# An antibody Fv against arginine--tRNA ligase

The target is arginine--tRNA ligase from Eubacteriales, the enzyme that loads arginine onto its tRNA. The sequence may cover just one domain.

Target: MKTPGKVKLFLLTEKEETDLIGMLAAFPEEIRTAALTYDPSRITRYAIDLASCFHKFYNAHRVNCEDHALRDARVVLCNCVRIVIQNALTVLSVTAPERM

Starting Fv: VH: EVQLVESGGGLVQPGGSLRLSCAASGFSVSDYPIHWVRQAPGKGLEWVASIDPDIGFTSYADSVKGRFTISADTSKNTAYLQMNSLRAEDTAVYYCARLPRNLKDDDDDDIKSYWGQGTLVTVSS VL: DIQMTQSPSSLSASVGDRVTITCRASQSIDRYLAWYQQKPGKAPKLLIYSASRLASGVPSRFSGSRSGTDFTLTISSLQPEDFATYYCQQLFMGPYTFGQGTKVEIK

A model of the two together, with the target as the first chain:
């Protein structure tokens, strides 16, 4: 079992990795902006862009690579993407109007 | 040597269920995504599902979502396709495969494809 | 989902002919396209990966190219063993869809 605090995230230096980290870091501000402007379409666009960014990483780099420290960092990165996409979808479902 | 062997095909009535197995040798299913691809008699190839067990990623064709479940048991080095609510249009030869990836890290094992010989599933009254 | 439109669905050709088969993706898939050959009763065989890279053991008469979302498989001089059905497949993101196939028949 991997302890998140022991994973060497500084090993994530490839372009596709740093792009994905940057996209993940932008999520709290996207939520804030969408809420302030009552514009859930920003969250939809963000989720699509994050998924595309993830696929660019996934197609370029092996997650289950021989370097176990790098592999552990890449697994954390993948899990973070999954969590943020799930949270974005949850926000969209909460903000959807009830219909009769 | 890398081998994939499908099993579990057979005749089943519409609405029935069947579980296909894909036994891998020469590599660990935890290291490479496994795909299921089917081919109806006289028809083209249709991608069905894939699993990357290391990160828990699964993907499904729209035609099978909600009815089929892909899984892997790394201790048996085997992938599975659980097929529920079968329909006549699911009749096909089912292949399991390891498909190519062209990674920046370059690995000769990622640029080859390996296929089983297929297992026939017939859905008929 | 990414749709792969393959054409033609069939063609007739003679030994020695130059054969061209195309696939068009409904959206960008970058270079993540593979070409396969399939003979009756057999599993598919990889010919081209990453749009233009020749798989190991595949004769050099096979080549692949990309222009945007348009992809082409070319057989420069058709041989008797090349009469088969050919498929493209996008490998960018799931669902990892195939084209409809092109049957190459002897004239």
């Amino acid at each position: 079992m991997k302890t998140p605090g022991k994973v060497k995230l500084f090993l994530l230096t490839e372009k596709e990795e740093t792009d994905l980290i940057g996209m993940l870091a932008a999520f709290p501000e996207e939520i804030r902006t969408a809420a302030l402007t009552y514009d859930p379409s920003r969250i939809t666009r963000y989720a699509i862009d994050l998924a595309s960014c993830f696929h660019k990483f996934y197609n370029a780099h092996r997650v289950n690579c021989e370097d176990h420290a790098l592999r552990d960092a890449r697994v954390v990165l993948c899990n973070c993407v999954r969590i943020v996409i799930q949270n974005a979808l949850t926000v969209l479902s909460v903000t959807a109007p009830e219909r009769m | 040597e890398v081998q994939l062997v499908e099993s579990g095909g057979g005749l089943v009535q519409p609405g029935g269920s069947l579980r296909l197995s894909c036994a891998a040798s020469g590599f660990s299913v935890s290291d490479y995504p496994i795909h299921w691809v089917r081919q109806a008699p006289g028809k083209g190839l249709e991608w069905v599902a894939s699993i990357d067990p290391d990160i828990g990623f699964t993907s499904y064709a729209d035609s099978v979502k909600g009815r089929f479940t892909i899984s892997a048991d790394t201790s048996k080095n085997t992938a599975y396709l659980q097929m529920n609510s079968l329909r006549a249009e699911d009749t096909a030869v089912y292949y399991c495969a390891r498909l190519p990836r062209n990674l920046k890290d370059d690995d000769d094992d990622d640029i080859k494809s390996y296929w089983g010989q297929g297992t026939l599933v017939t859905v008929s009254s | 989902d990414i749709q792969m439109t393959q054409s033609p669905s069939s063609l007739s050709a003679s030994v020695g002919d130059r054969v061209t088969i195309t696939c068009r993706a409904s959206q960008s898939i970058d270079r993540y396209l593979a070409w396969y050959q399939q003979k009756p009763g057999k599993a598919p065989k990889l010919l081209i990966y990453s749009a233009s890279r020749l798989a190991s053991g595949v004769p050099s008469r096979f080549s692949g190219s990309r222009s945007g979302t348009d992809f082409t498989l070319t057989i420069s001089s058709l041989q008797p063993e090349d009469f088969a059905t050919y498929y493209c497949q996008q490998l960018f993101m799931g669902p990892y869809t195939f084209g409809q196939g092109t049957k190459v028949e002897i004239k």

Numbering runs sequentially along each chain. The target site combines helical residues, including E16, F54, H55, Y58, N59, A60, R74, C78 and R82, with a loop from H61 to N64. Every structure and binding outcome here is computed, and nothing has been measured. Each candidate is compared with the parent sequence, the best design up to that point.

## Heavy-chain CDR-H3 and light-chain CDR-L3

Here's the takeaway for heavy-chain Y to F at position 32 and R to V at 101, with light-chain F to W at 92: predicted binding deteriorates. In the parent, heavy-chain R101 lies against target Y58 and hydrogen-bonds to its backbone, which a valine side chain cannot do. Light-chain F92 rests on target H55, while heavy-chain Y32 only grazes target R62. The candidate has no reliable pose, so blame cannot be assigned.

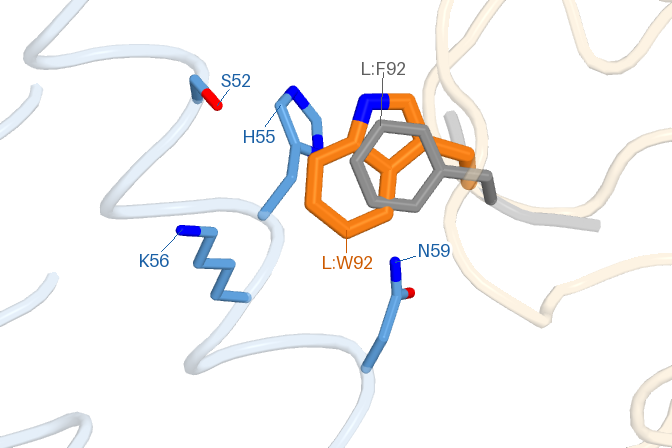
Light-chain F to W at 92 near target H55 and N59, with the old side chain gray, the new one orange and target residues blue. In every panel, a dashed line is a polar contact in that particular model; some don't hold up in repeat predictions, and the text doesn't count them.

If heavy-chain R to V at 101 and D to Y at 110 are introduced with light-chain F to H at 92, binding is predicted to weaken sharply. Besides changing the residues that meet target Y58 and H55, this removes the charge behind heavy-chain D110's salt bridge to target R62. No dependable pose emerges.

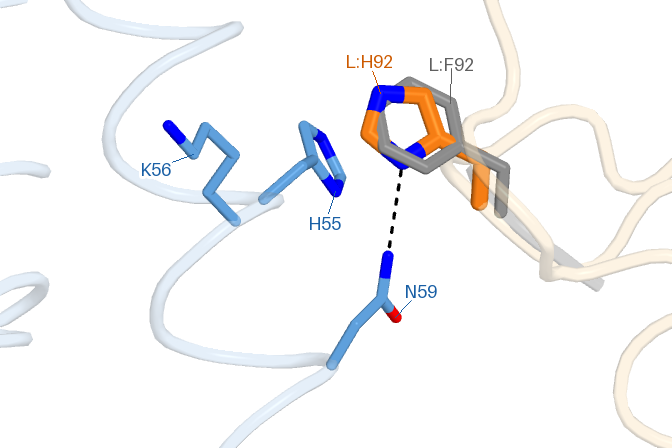
Light-chain F to H at 92 beside target H55, K56 and N59.

Through heavy-chain L to R at 103 and D to L at 105, plus light-chain L to Y at 91, the binder is modified, and its predicted affinity falls steeply. Heavy-chain L103 normally nestles against target A60, H61 and R62, and heavy-chain D105 pairs with target R74. Adding a positive charge and removing a negative one plausibly suits these arginines poorly, though the pose is too uncertain to confirm it.

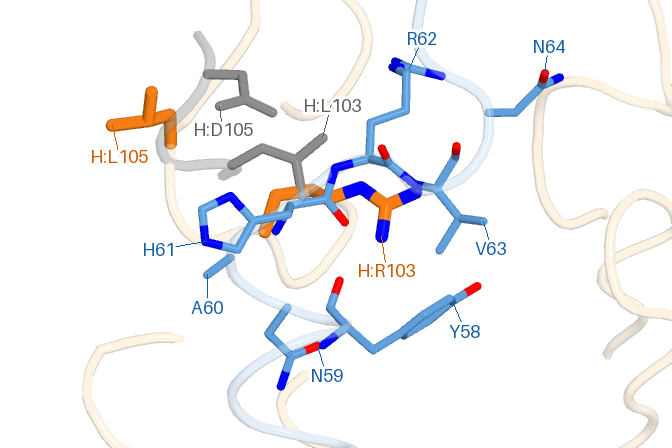
Heavy-chain L to R at 103 and D to L at 105, laid onto the parent's pose near target Y58 through N64.

## The surface around target Y58

The takeaway for heavy-chain I to L at 55 and R to Y at 101 is that predicted binding deteriorates badly. Both original residues touch target Y58, and the isoleucine also reaches target V63 and C78. Leucine branches differently and tyrosine lacks arginine's charge, but without a trustworthy pose either could be responsible.

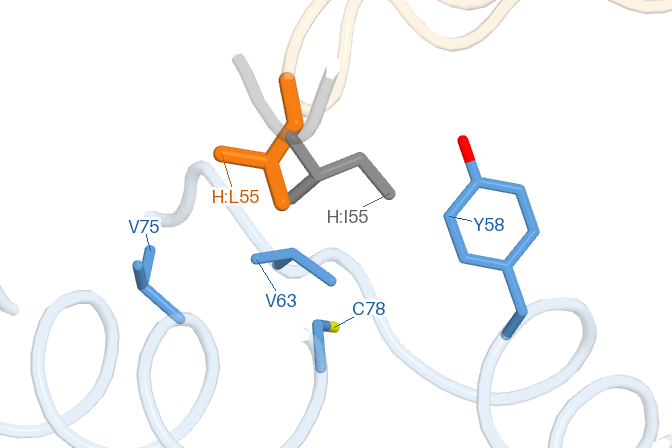
Heavy-chain I to L at 55 among target Y58, V63 and C78.

If heavy-chain F to M at 57 is introduced, binding is predicted to improve. The phenylalanine leans on target F54, whereas the methionine settles against target Y58. A flexible nonpolar chain may fit this aromatic surface more easily than a rigid ring. The swap enters the parent sequence.

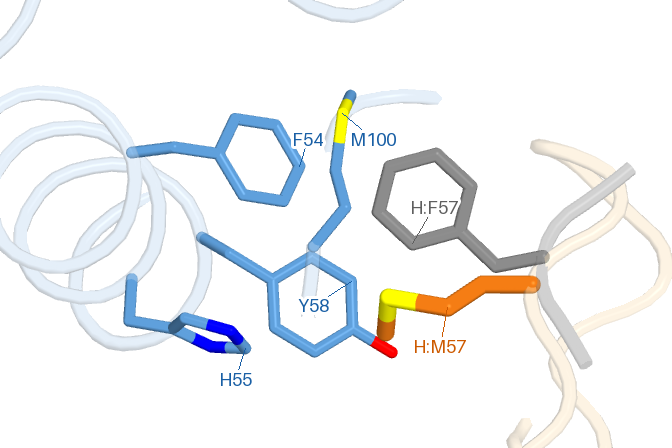
Heavy-chain F to M at 57 beside target F54, H55 and Y58.

With heavy-chain D to S at 54 and R to L at 101, plus light-chain L to I at 91, predicted affinity falls. Heavy-chain S54 still touches target N64 but lacks the aspartate's hydrogen bond to its backbone, and heavy-chain L101 loses hold of target Y58. The pose shifts, pulling heavy-chain L103 off target A60, H61 and R62. New backbone hydrogen bonds, from light-chain I91 to target N59 and heavy-chain S30 to target N64, apparently do not compensate. The parent stays.

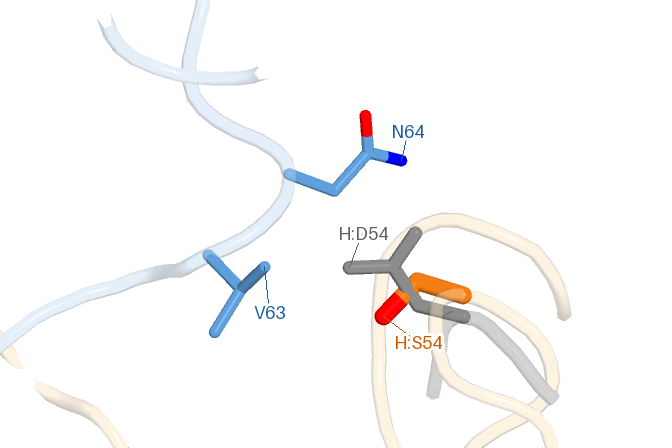
Heavy-chain D to S at 54 near target V63 and N64.

Here's the takeaway for heavy-chain I to K at 55 and M to I at 57, with light-chain F to R at 92: predicted binding deteriorates severely. Positive charges replace nonpolar side chains that sit on target Y58, V63 and H55, and the flexible methionine becomes a branched residue. Burying charge is costly, but no credible pose shows whether that is the cause.

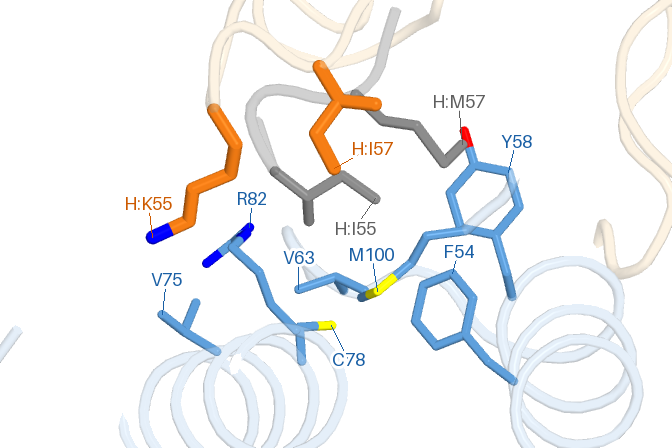
Heavy-chain I to K at 55 and M to I at 57, laid onto the parent's pose near target F54, Y58, V63 and R82.

If heavy-chain I to R at 55 is introduced alone, binding is expected to weaken. Arginine touches target V63 and C78 but gives up the contact with target Y58 and the backbone hydrogen bond to target R82. Heavy-chain D31 also loses its hydrogen bond to target N64. This isolated swap suggests that the patch prefers a compact nonpolar side chain.

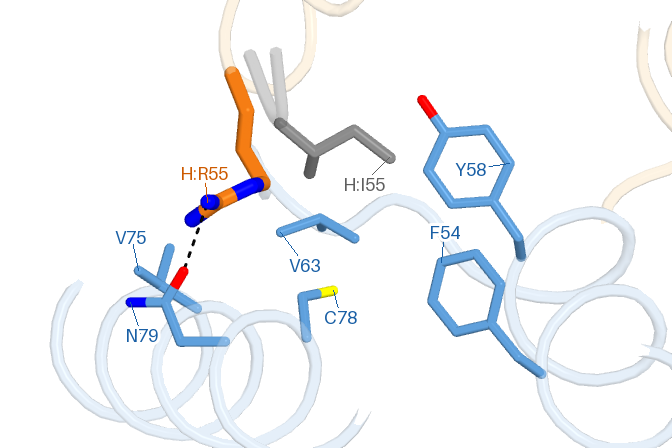
Heavy-chain I to R at 55 among target Y58, V63 and C78.

## The light-chain periphery and target N59 through N64

It is through light-chain R to K at 31 and A to Q at 55 that the binder is modified, and its predicted affinity rises. Neither position touches the target consistently, before or after, and heavy-chain K104 even loses its packing against target E16. The contacts do not explain the gain. Both swaps join the parent sequence.

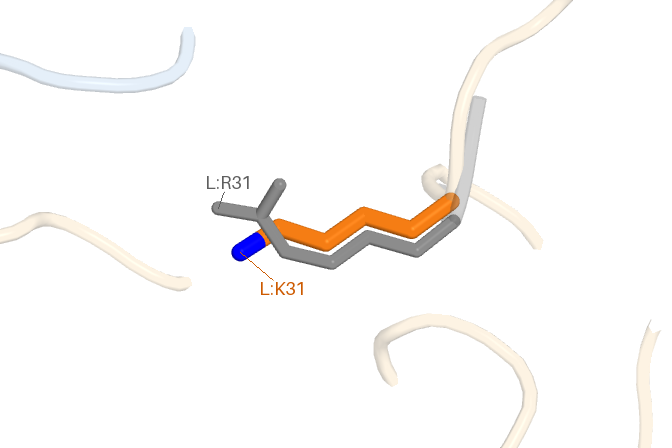
Light-chain R to K at 31, with no target residue close enough to draw.

For heavy-chain N to E at 102, the takeaway is that predicted binding deteriorates. Either residue only brushes target N59, but target R62 loses its contact with heavy-chain Y32 and its salt bridge with heavy-chain D110. The cost therefore seems indirect, and the parent is unchanged.

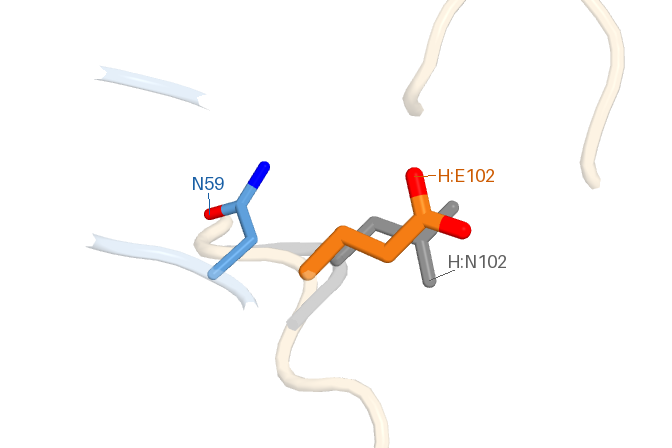
Heavy-chain N to E at 102 near target N59, with the old binder laid onto the new pose.

If heavy-chain L to H at 103 and D to L at 110 are introduced with light-chain F to Y at 92, binding is predicted to weaken. Heavy-chain H103 keeps the leucine's contacts and adds a hydrogen bond to the backbone of target N59. However, heavy-chain L110 merely touches target R62 where the aspartate forms a salt bridge, and heavy-chain D54 loses its hydrogen bond to target N64. Light-chain Y92 keeps the backbone bond to target N59 but leaves target S52, H55 and K56, perhaps because its hydroxyl fits poorly.

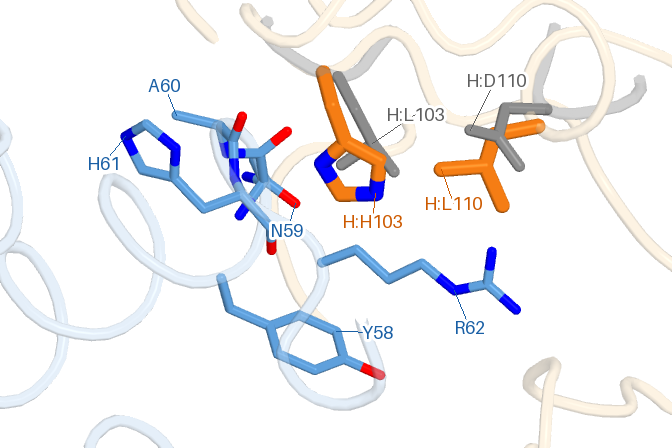
Heavy-chain L to H at 103 and D to L at 110 beside target N59, A60, H61 and R62.

Through heavy-chain P to D at 33, with light-chain Y to H at 32 and L to Y at 91, predicted affinity falls a long way. In the parent, light-chain Y32 lies against target N59, light-chain L91 skims it, and heavy-chain P33 skims target Y58. Even lightly touching residues may shape their loops, but this candidate cannot be placed with confidence.

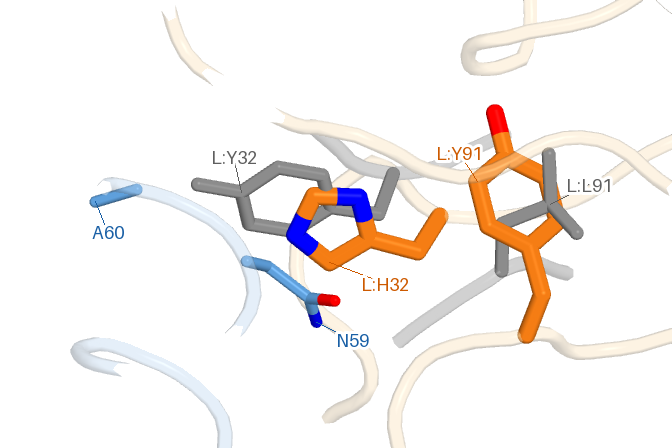
Light-chain Y to H at 32 and L to Y at 91 near target N59 and A60.

Here's the takeaway for heavy-chain D to S at 54, N to E at 102 and K to R at 112: predicted binding improves. As before, heavy-chain S54 stays against target N64 without the aspartate's hydrogen bond, and the backbone of heavy-chain S30 bonds to N64 instead. Heavy-chain E102 still only brushes target N59, position 112 makes no lasting contact, and heavy-chain D110 loses its salt bridge to target R62. Since the glutamate alone is unfavorable, context evidently matters, and no single swap earns the credit. All three enter the parent sequence.

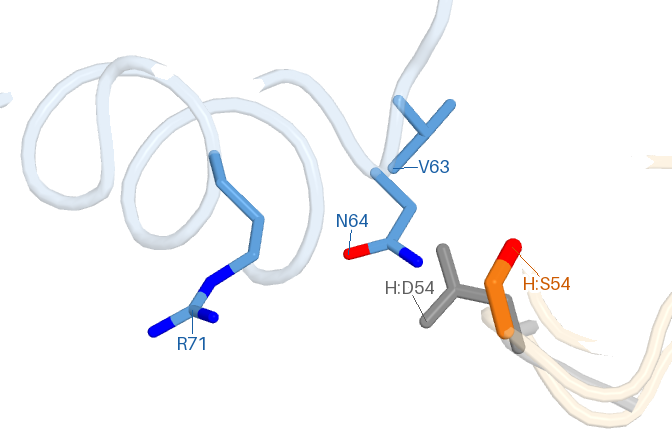
Heavy-chain D to S at 54 near target V63, N64 and R71.

## The heavy-chain CDR-H2 and CDR-H3 loops

If heavy-chain L to E at 103 and light-chain L to P at 91 are introduced, binding is predicted to weaken greatly. Glutamate puts a charge where leucine covers target A60, H61 and R62, while proline constrains a backbone near target N59. No convincing pose separates these effects.

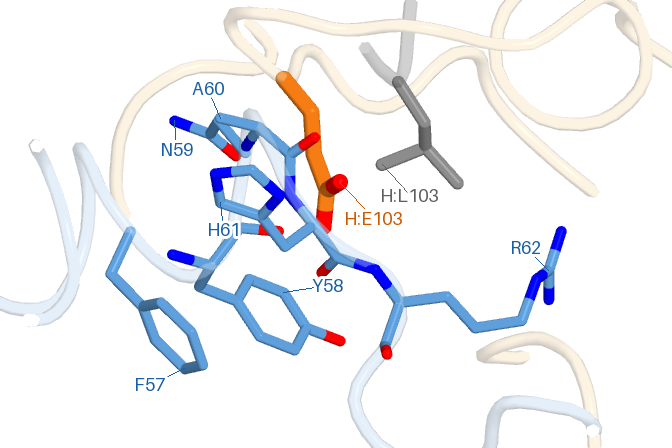
Heavy-chain L to E at 103, laid onto the parent's pose beside target A60, H61 and R62.

With heavy-chain D to Y at 52, E to S at 102 and K to V at 104, predicted affinity drops markedly. In the parent, heavy-chain D52 hydrogen-bonds to target Y58, while heavy-chain K104 forms a salt bridge with target E16 and lies along target A60 and H61. Tyrosine may crowd the first site and valine cannot make the salt bridge, though the pose is unresolved.

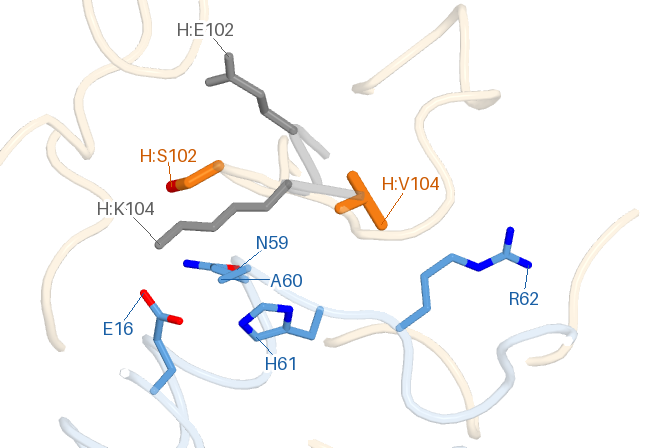
Heavy-chain K to V at 104 and E to S at 102 near target E16, N59, A60 and H61.

The takeaway for heavy-chain G to S at 56 is that predicted binding holds steady. Both residues make only glancing contact with target R82, so the added hydroxyl seems to offer little. The parent keeps its glycine.

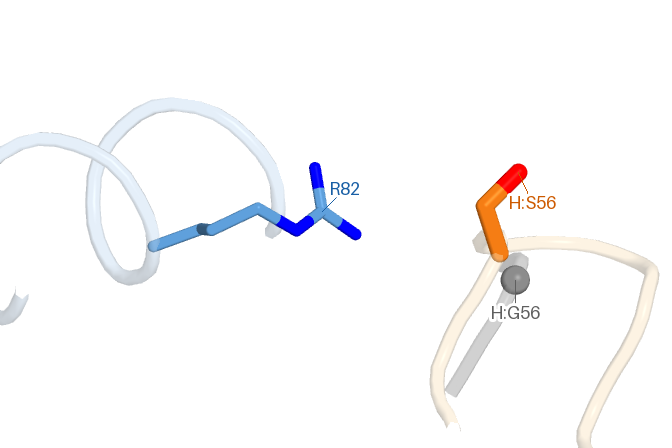
Heavy-chain G to S at 56 near target R82.

If heavy-chain L to V at 103 and light-chain Y to T at 96 are introduced, binding is expected to weaken substantially. The shorter valine touches target A60 and H61 but no longer reaches R62, and the threonine loses the tyrosine's faint contact with target H55. Heavy-chain D110 regains its salt bridge to target R62, and heavy-chain R101 bonds to the backbone of target H61, yet these gains apparently cannot offset the smaller side chains.

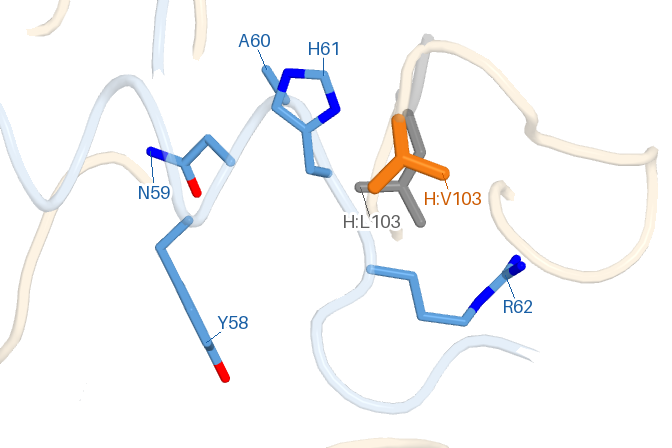
Heavy-chain L to V at 103 beside target A60, H61 and R62.

## The whole interface

The best design carries heavy-chain F to M at 57, D to S at 54, N to E at 102 and K to R at 112, plus light-chain R to K at 31 and A to Q at 55. It is predicted to bind far better than the starting Fv, with moderate confidence in the modelled interface.

Final Fv: VH: EVQLVESGGGLVQPGGSLRLSCAASGFSVSDYPIHWVRQAPGKGLEWVASIDPSIGMTSYADSVKGRFTISADTSKNTAYLQMNSLRAEDTAVYYCARLPRELKDDDDDDIRSYWGQGTLVTVSS VL: DIQMTQSPSSLSASVGDRVTITCRASQSIDKYLAWYQQKPGKAPKLLIYSASRLQSGVPSRFSGSRSGTDFTLTISSLQPEDFATYYCQQLFMGPYTFGQGTKVEIK

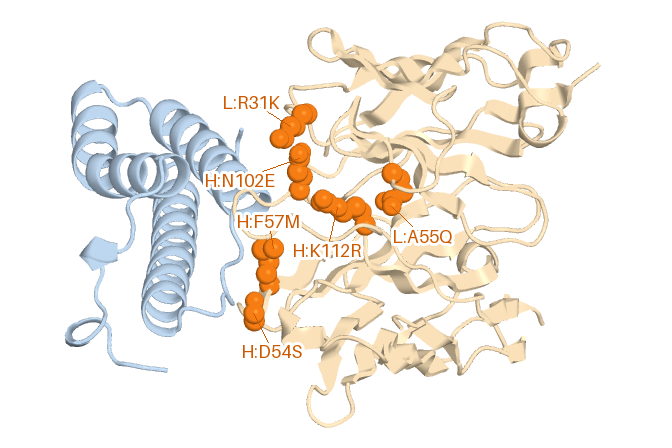
The final complex, with the target pale blue, the binder pale orange and side chains that differ from the start as orange spheres.

The predictions favor close nonpolar packing around target Y58, with compact isoleucine at heavy-chain 55 and flexible methionine at 57, the positions best supported by single swaps. Heavy-chain D52 and R101 add hydrogen bonds to that tyrosine. Heavy-chain L103 spans target A60 through R62, while light-chain F92 and Y32 provide aromatic cover for target H55 and N59. Complementary charges complete the site: heavy-chain K104 meets target E16, D105 meets target R74, and D106, in the final model, meets target R62. A small serine at heavy-chain 54 works beside target N64 in the final combination.

The predictions argue against a positive charge at heavy-chain 55. They also discourage replacing heavy-chain R101, L103 or light-chain F92, although those positions only ever change alongside others. An extra hydrogen bond or salt bridge is not enough when it comes with lost packing.